# Shaping a minibinder for 16S rRNA aminocarboxypropyltransferase

The target is 16S rRNA aminocarboxypropyltransferase from the TACK group: MIQCAIWRCGLISSRSIKIMVYHAKQCDPKKCSTLKLKRHKLVRVVHRPRDIPRGAIILDPFTQKAFSPADLEQMNKRGLSALDCSWVHAKEVFGIQSYWIPRCLPYLVAANPVNFGKPTKLSTVEALAAALYIVGFVEQAAELLSKFKWGPQFIILNKALLEDYSQAKDSTDVVNVQKEFMN

The starting minibinder has 64 residues: NVEDLSLEELERILDRLAEAMRRVVDEVMRRGIESYTAEDRRLLKRLLKYQAYYEYYKQKKKAQ

This is the structural model for those sequences.
């Protein structure tokens, strides 16, 4: 019962980041990782970019500023968001929306079966989990990944990187940590 | 020396490093995180370093 009560109180009382994913309906619903997360109530899915809150931290591979622990305060206020769509469509959306706070993830290695061992080829769930881990929401990151058989491998594969990035103070420090790790 | 490698050679090296990392992950899944060693960290380091070289040279060759 204490274990059960801890799970209920921990999930409710644990600090969790609100996650919102724009889904362009471009994948087979039964195979889409974003829709799987929605079915487990771990993310909210929207189908119009404008439904993502103003000031949301959004994971954007086209931007220059690295995601860092300094983004935690804004994530608590406006949530963490991602676009789950084709690369071409994502460029269009980022090109016409300017009221989000874009961040690119530092180098991390994919664990998903399609891209195992490839840096920067992260699935949406991997990208979201990485951001959560870096800001100290390790249990929430693990919960997202737990819905995929391969998911726990992501944290293992990237353990050293994620720990080092999580100790960084800000975007500049994350970039320095990345450089030092690769030297 | 990594500067002397063709893109094809870099791809083969990256494939071998990714496979080696798969074995590391499988071992940790079986025995727990305590089985993750300094050598495994160095292997990850090499994977990222070679990938960075590969991306740099790939972009450089496209720019020609």
């Amino acid at each position: 019962m204490i274990q059960c009560a801890i799970w209920r109180c921990g999930l409710i009382s644990s600090r969790s980041i609100k996650i919102m994913v724009y889904h362009a309906k471009q994948c087979d619903p039964k195979k889409c990782s974003t829709l799987k997360l929605k079915r487990h109530k771990l993310v909210r899915v929207v189908h119009r970019p404008r439904d993502i809150p103003r000031g949301a931290i959004i994971l954007d591979p086209f931007t220059q500023k690295a995601f860092s622990p300094a983004d935690l305060e804004q994530m608590n206020k406006r949530g963490l968001s991602a676009l789950d769509c084709s690369w071409v469509h994502a460029k269009e959306v980022f090109g016409i929306q300017s009221y989000w706070i874009p961040r690119c993830l530092p180098y991390l290695v994919a664990a998903n079966p399609v891209n195992f061992g490839k840096p920067t080829k992260l699935s949406t769930v991997e990208a979201l989990a990485a951001a959560l881990y870096i800001v100290g929401f390790v249990e929430q990151a693990a919960e997202l990944l737990s819905k995929f058989k391969w998911g726990p491998q992501f944290i293992i594969l990237n353990k050293a990187l994620l720990e080092d990035y999580s100790q960084a103070k800000d975007s500049t420090d994350v970039v320095n940590v990345q450089k030092e790790f690769m030297n | 020396n990594v500067e002397d490698l063709s893109l094809e050679e870099l791809e083969r090296i990256l494939d071998r490093l990714a496979e080696a990392m798969r074995r590391v992950v499988d071992e940790v899944m079986r025995r727990g995180i305590e089985s993750y060693t300094a050598e495994d960290r160095r292997l990850l380091k090499r994977l990222l370093k070679y990938q960075a070289y590969y991306e740099y040279y790939k972009q450089k060759k496209k720019a020609q």

The site spans a helical stretch of the target around Ile156, Leu157 and Leu161, a loop carrying Phe116 and Pro119, and Phe181 and Met182 near the C-terminus. The binder meets this largely hydrophobic surface with two helices. Its first helix contributes Met21, Arg22, Val25, Val28 and Met29. Its second brings Leu44 and Leu48, among others, along with a salt bridge from Arg41 to target Asp164.

Every structure and binding effect described here comes from computation, not from measurement. Each replacement is made in the binder, starting from the best design so far.

## Design 1: p.Arg16Glu and p.Tyr53His

Problem: Tighter or looser binding after p.Arg16Glu and p.Tyr53His?

Solution: Neither, really, as predicted. Binder position 16 lies in the first helix and position 53 in the second, and neither keeps a steady hold on the target before or after. That probably explains why even a charge reversal passes unnoticed. The starting design stays.

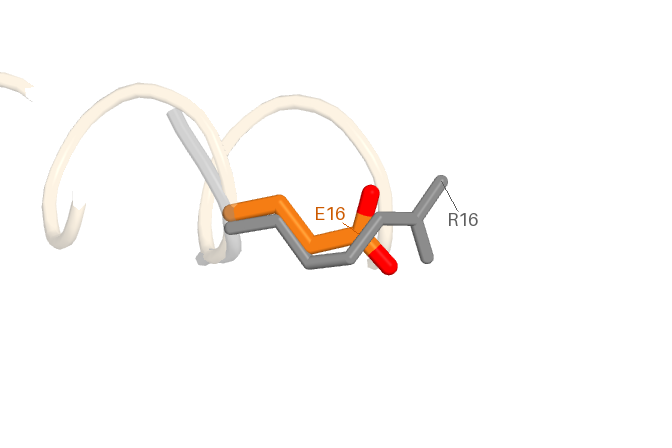
Close-up of p.Arg16Glu, with the old side chain gray and the new one orange; target residues, blue in close-ups, are too distant to appear here. The close-ups each come from a single predicted structure, whose polar contacts are dashed; the description keeps to bonds found in a majority of the models.

## Design 2: p.Ala18Ile

Problem: Does p.Ala18Ile cost us anything in binding to the target?

Solution: No, it gains predicted binding. Ala18, in the binder's first helix, only grazes target Phe116 and Gly117, whereas isoleucine rests against both. The larger hydrophobic side chain plausibly fills space beside this loop. Elsewhere, binder Gln51 gains a hydrogen bond to the backbone of target Gly117, while binder Leu47 leaves target Val109. The replacement is carried forward.

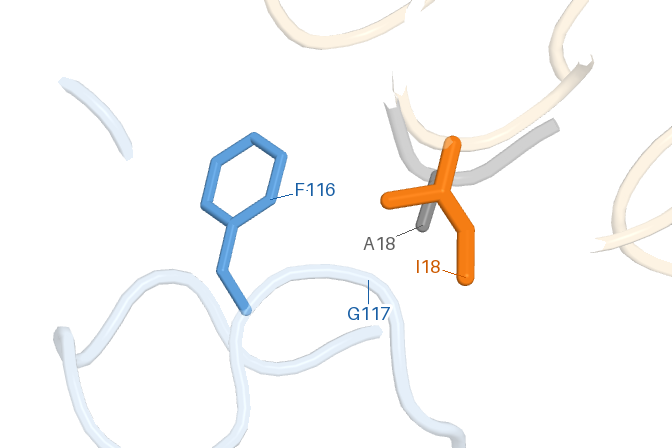
The p.Ala18Ile replacement beside target Phe116 and Gly117.

## Design 3: p.Arg22Ile and p.Lys45Val

Problem: Is the variant with p.Arg22Ile and p.Lys45Val a gain or a loss for binding?

Solution: A large predicted loss. Beforehand, Arg22 in the binder's first helix leans on target Phe116, and Lys45 in the second on target Phe181. Afterward, the binder cannot be placed reliably, so there are no new contacts to read. Shorter, branched side chains may fail to reach those rings, but neither replacement can be blamed alone. Both are dropped.

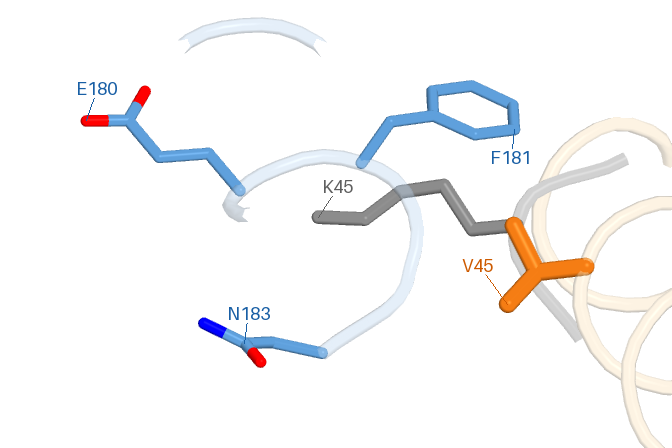
The p.Lys45Val replacement with target Glu180, Phe181 and Asn183.

## Design 4: p.Gln51Met

Problem: Does p.Gln51Met give the target a stronger partner than the best design so far?

Solution: No, a weaker one is predicted. Gln51, in the binder's second helix, touches target Pro119 and hydrogen-bonds to the backbone of target Gly117. Methionine keeps the proline contact but has no amide to donate that bond, a likely reason for the decline. Binder Leu48 also loses contact with target Met182. Glutamine stays.

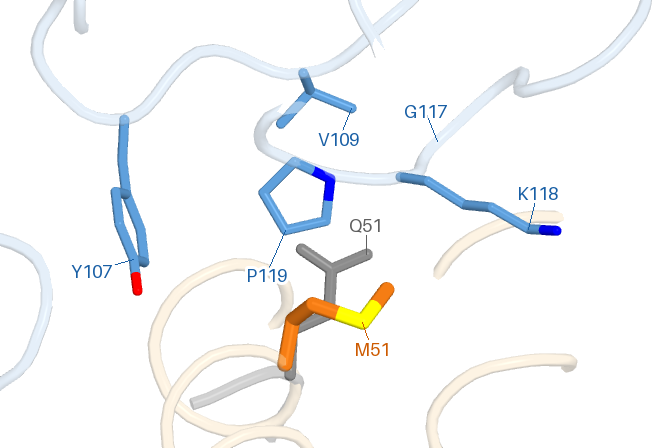
The p.Gln51Met replacement among target Tyr107, Val109, Gly117, Lys118 and Pro119.

## Design 5: p.Val25Glu and p.Lys45Glu

Problem: Do p.Val25Glu and p.Lys45Glu leave binding unchanged?

Solution: No, predicted binding falls sharply. Val25, in the binder's first helix, normally nestles among target Gln153, Ile156 and Leu157, while binder Lys45 lies against target Phe181. With both glutamates, no dependable arrangement of the complex emerges. Burying charge against hydrophobic residues is costly and could be the cause, although the two effects cannot be separated. Neither replacement is kept.

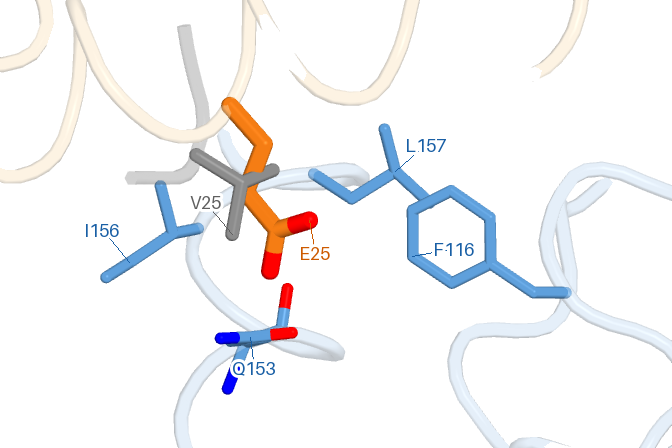
The p.Val25Glu replacement with target Phe116, Gln153, Ile156 and Leu157.

## Design 6: p.Lys49Arg

Problem: Would p.Lys49Arg help or hurt the interaction with the target?

Solution: Neither, really, in the prediction. Lys49, in the binder's second helix, just brushes target Met182. Arginine keeps the positive charge and makes fuller contact with that methionine, but apparently not enough to matter. The best design so far keeps lysine.

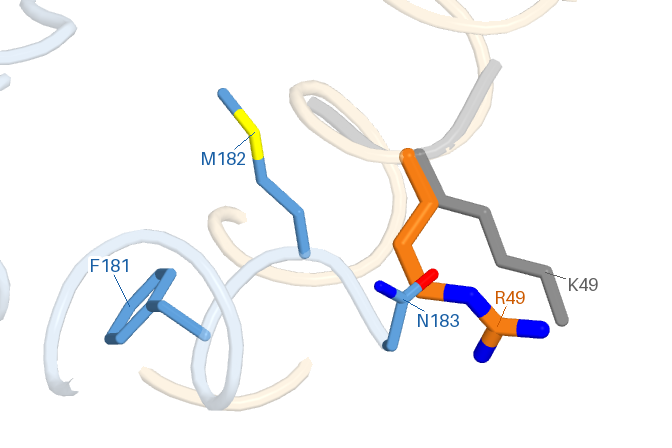
The p.Lys49Arg replacement near target Phe181, Met182 and Asn183.

## Design 7: p.Ala52Phe

Problem: Tighter or looser binding after p.Ala52Phe?

Solution: Neither; computed binding is about the same. In the best design so far, Ala52 in the second helix has no lasting target contact. Phenylalanine reaches target Met182, and binder Leu44 picks up target Asn158. The contacts do not explain why these additions bring no benefit. The replacement is set aside.

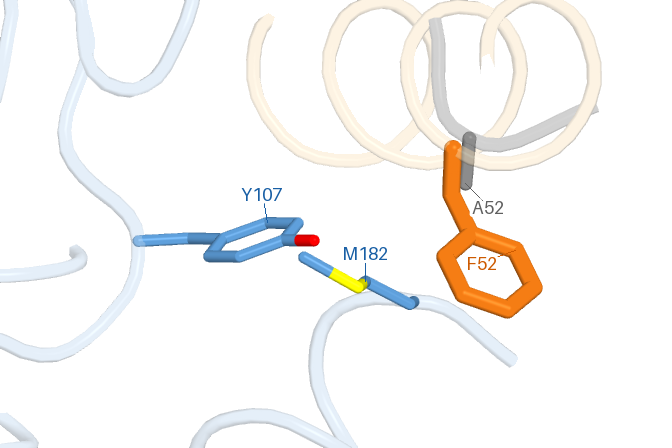
The p.Ala52Phe replacement beside target Tyr107 and Met182.

## Design 8: p.Lys45Leu

Problem: Does p.Lys45Leu cost us anything in binding to the target?

Solution: Yes, a great deal of predicted binding is lost. Leucine sits against target Phe181 just as lysine does, but neighboring binder Leu44 loses its contact with that ring. A branched hydrophobic side chain may disturb the local fit, though the contacts hardly account for so large a drop. The replacement is discarded.

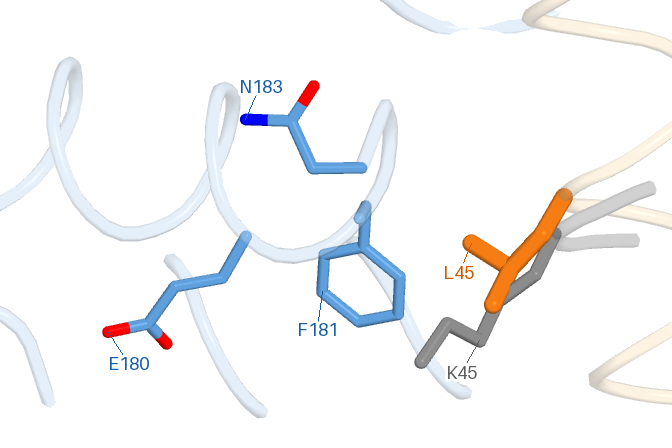
The p.Lys45Leu replacement with target Glu180, Phe181 and Asn183.

## Design 9: p.Lys45Ser and p.Lys49Arg

Problem: Would you call the variant with p.Lys45Ser and p.Lys49Arg a gain or a loss for binding?

Solution: Seemingly a gain, going by the prediction. Binder Ser45 keeps the contact with target Phe181 and adds a hydrogen bond to its backbone. Binder Arg49, like the lysine before it, only skims target Met182, while Tyr36 in the binder's loop gains contact with target Ala160.

Since p.Lys49Arg alone makes little difference in design 6, the small, hydrogen-bonding serine is the likelier contributor, though the pair may cooperate. Both replacements are carried forward.

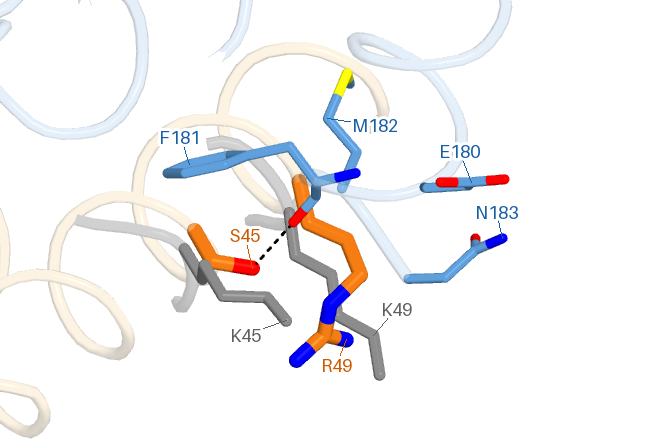
The p.Lys45Ser and p.Lys49Arg replacements with target Glu180, Phe181, Met182 and Asn183.

## Design 10: p.Leu48Ile

Problem: Does p.Leu48Ile offer the target a stronger partner than the best design so far?

Solution: No, an equivalent one, as modelled. Leu48, in the binder's second helix, meets target Leu161, Phe181 and Met182. Isoleucine trades Phe181 for target Tyr107 and Val109, and binder Met29 gains target Gln153. This hydrophobic patch seems to accept either shape. Leucine stays.

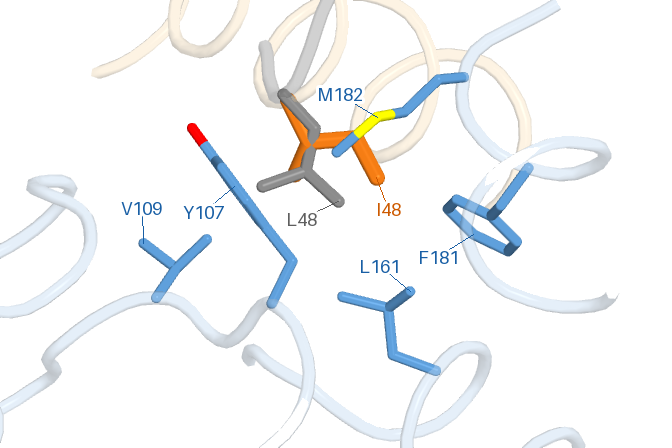
The p.Leu48Ile replacement among target Tyr107, Val109, Leu161, Phe181 and Met182.

## Design 11: p.Ala52Val

Problem: Does p.Ala52Val leave binding unchanged?

Solution: No, predicted binding goes up. Binder Ala52 now lies just within reach of target Tyr107 and Met182, and valine settles against both. Nearby, binder Leu48 gains target Tyr107 while giving up Phe181, and binder Arg49 closes in on target Met182.

The phenylalanine of design 7 engages Met182 without Tyr107, so a compact shape may matter more than bulk, although that design also differs at binder positions 45 and 49. Valine is carried forward.

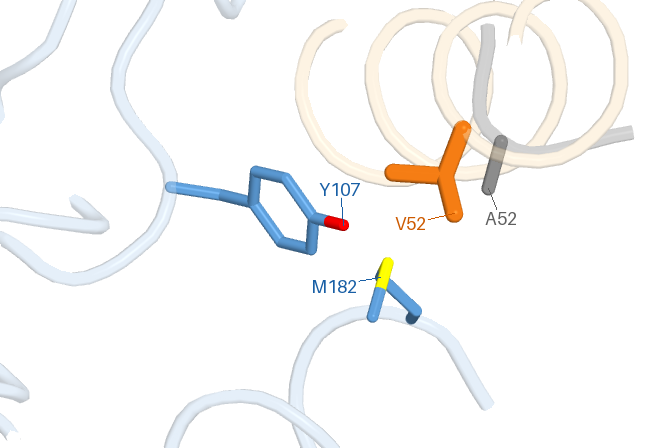
The p.Ala52Val replacement beside target Tyr107 and Met182.

## Design 12: p.Gln51Phe

Problem: Would p.Gln51Phe help or hurt the interaction with the target?

Solution: It is predicted to hurt badly. Phenylalanine still touches target Pro119, but the hydrogen bond to target Gly117 disappears and the binder shifts. Binder Val25 loses target Ile156, and the salt bridge from binder Arg41 to target Asp164 breaks.

In the binder's loop, Ile33 moves from target Lys159 to Pro152, while Tyr36 meets target Ile156 and hydrogen-bonds to its backbone. These new contacts evidently do not compensate. Methionine and phenylalanine both forfeit glutamine's hydrogen bond, and the rigid ring may also force the shift. Glutamine stays.

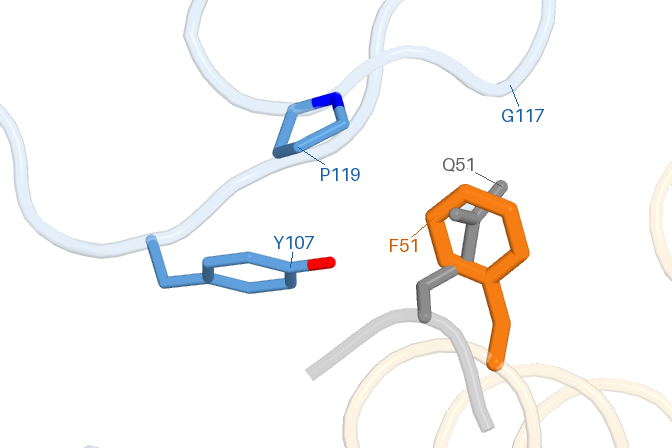
The p.Gln51Phe replacement, with the old binder laid onto the new pose, near target Tyr107, Gly117 and Pro119.

## Design 13: p.Arg49Lys

Problem: Tighter or looser binding after p.Arg49Lys?

Solution: Neither, really; predicted binding holds. In the best design so far, Arg49 both touches target Met182 and hydrogen-bonds to its backbone. Lysine keeps the contact without the bond, so that bond seems dispensable. This also supports serine as the main source of the gain in design 9. Arginine remains.

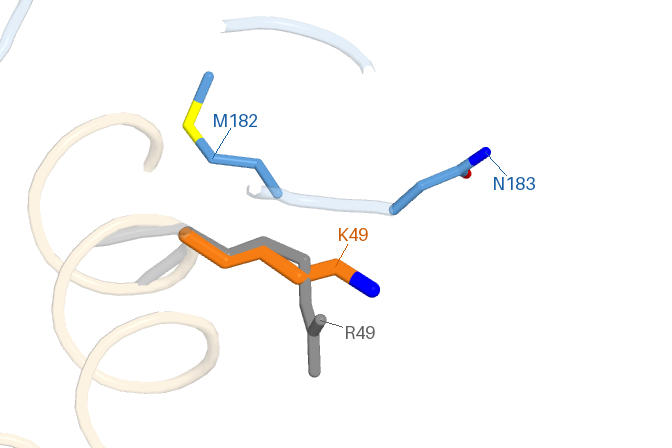
The p.Arg49Lys replacement beside target Met182 and Asn183.

## Design 14: p.Leu44Phe

Problem: Does p.Leu44Phe cost us anything in binding to the target?

Solution: Yes, predicted binding weakens. Leu44, in the binder's second helix, fits against target Asn158, Leu161 and Phe181. Phenylalanine gives up Asn158 and adds target Val109 and Leu157, while binder Ile18 gains contact with target Gly117. The wider reach does not explain the loss, but the ring may fit awkwardly in a space that suits leucine. Leucine is kept.

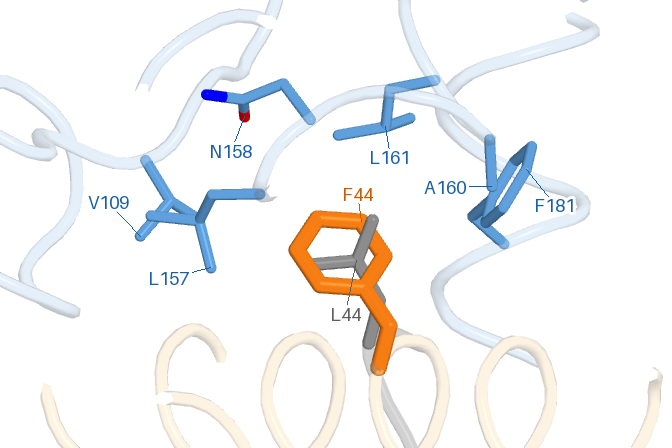
The p.Leu44Phe replacement among target Val109, Leu157, Asn158, Ala160, Leu161 and Phe181.

## Design 15: p.Ser6Thr

Problem: Is the p.Ser6Thr variant a gain or a loss for binding?

Solution: Seemingly neither; the prediction is a wash. Position 6 sits in a loop near the binder's N-terminus, where neither serine nor threonine steadily engages the target. An extra methyl group presumably has little to act on there. Serine stays.

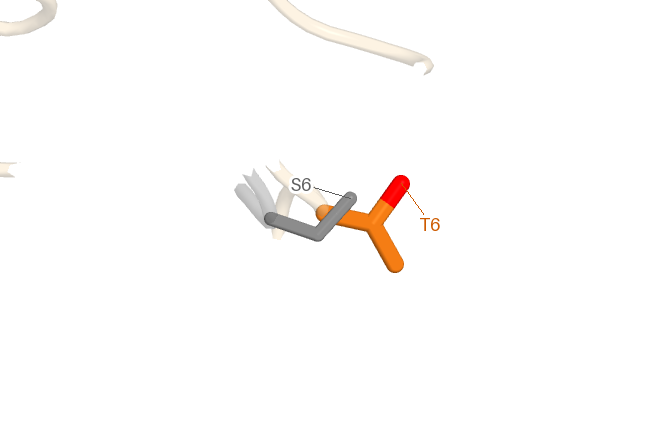
The p.Ser6Thr replacement, with no target residue near enough to draw.

## The best design overall

Design 11 comes out on top, carrying p.Ala18Ile, p.Lys45Ser, p.Lys49Arg and p.Ala52Val. It is predicted to bind far better than the starting design, and its interface is modelled with confidence.

Its sequence is: NVEDLSLEELERILDRLIEAMRRVVDEVMRRGIESYTAEDRRLLSRLLRYQVYYEYYKQKKKAQ

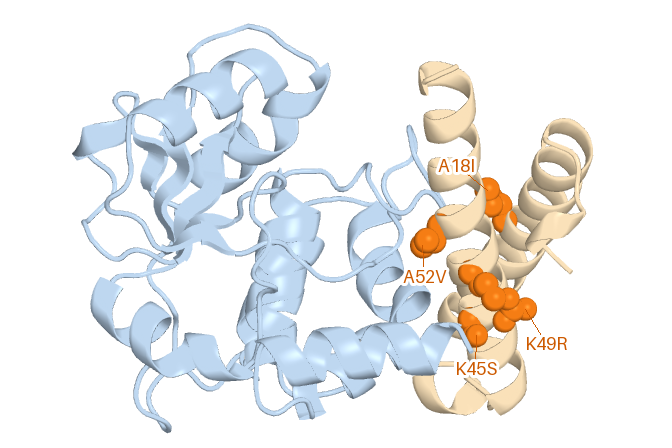
The whole final complex, with the target pale blue, the binder pale orange and the side chains that differ from the start as orange spheres.

## What this target wants from a binder

The predictions favor a hydrophobic core of well-fitted side chains. Binder Met21, Val25, Val28 and Met29 cover the target's Ile156 and Leu157 patch, while binder Leu44 and Leu48 gather around target Leu161. Position 44 prefers leucine to phenylalanine, and position 48 accepts leucine or isoleucine. Branched hydrophobic residues improve on alanine at binder position 18, where isoleucine meets target Phe116, and at position 52, where valine meets target Tyr107 and Met182.

Around that core, the predictions favor polar side chains that reach the target's backbone: binder Gln51 to target Gly117, and binder Ser45 to target Phe181. The best design also retains binder Arg22 against target Phe116 and the salt bridge from binder Arg41 to target Asp164, though neither is tested alone. Binder position 49 takes lysine or arginine about equally well.

The predictions argue against methionine or phenylalanine at binder position 51, phenylalanine at 44 and leucine at 45. They also disfavor isoleucine at 22 paired with valine at 45, and glutamates at 25 and 45 together. Added bulk and extra contacts do not reliably improve predicted binding here, so the favored approach is to fill gaps modestly while preserving the hydrogen bonds from binder positions 45 and 51.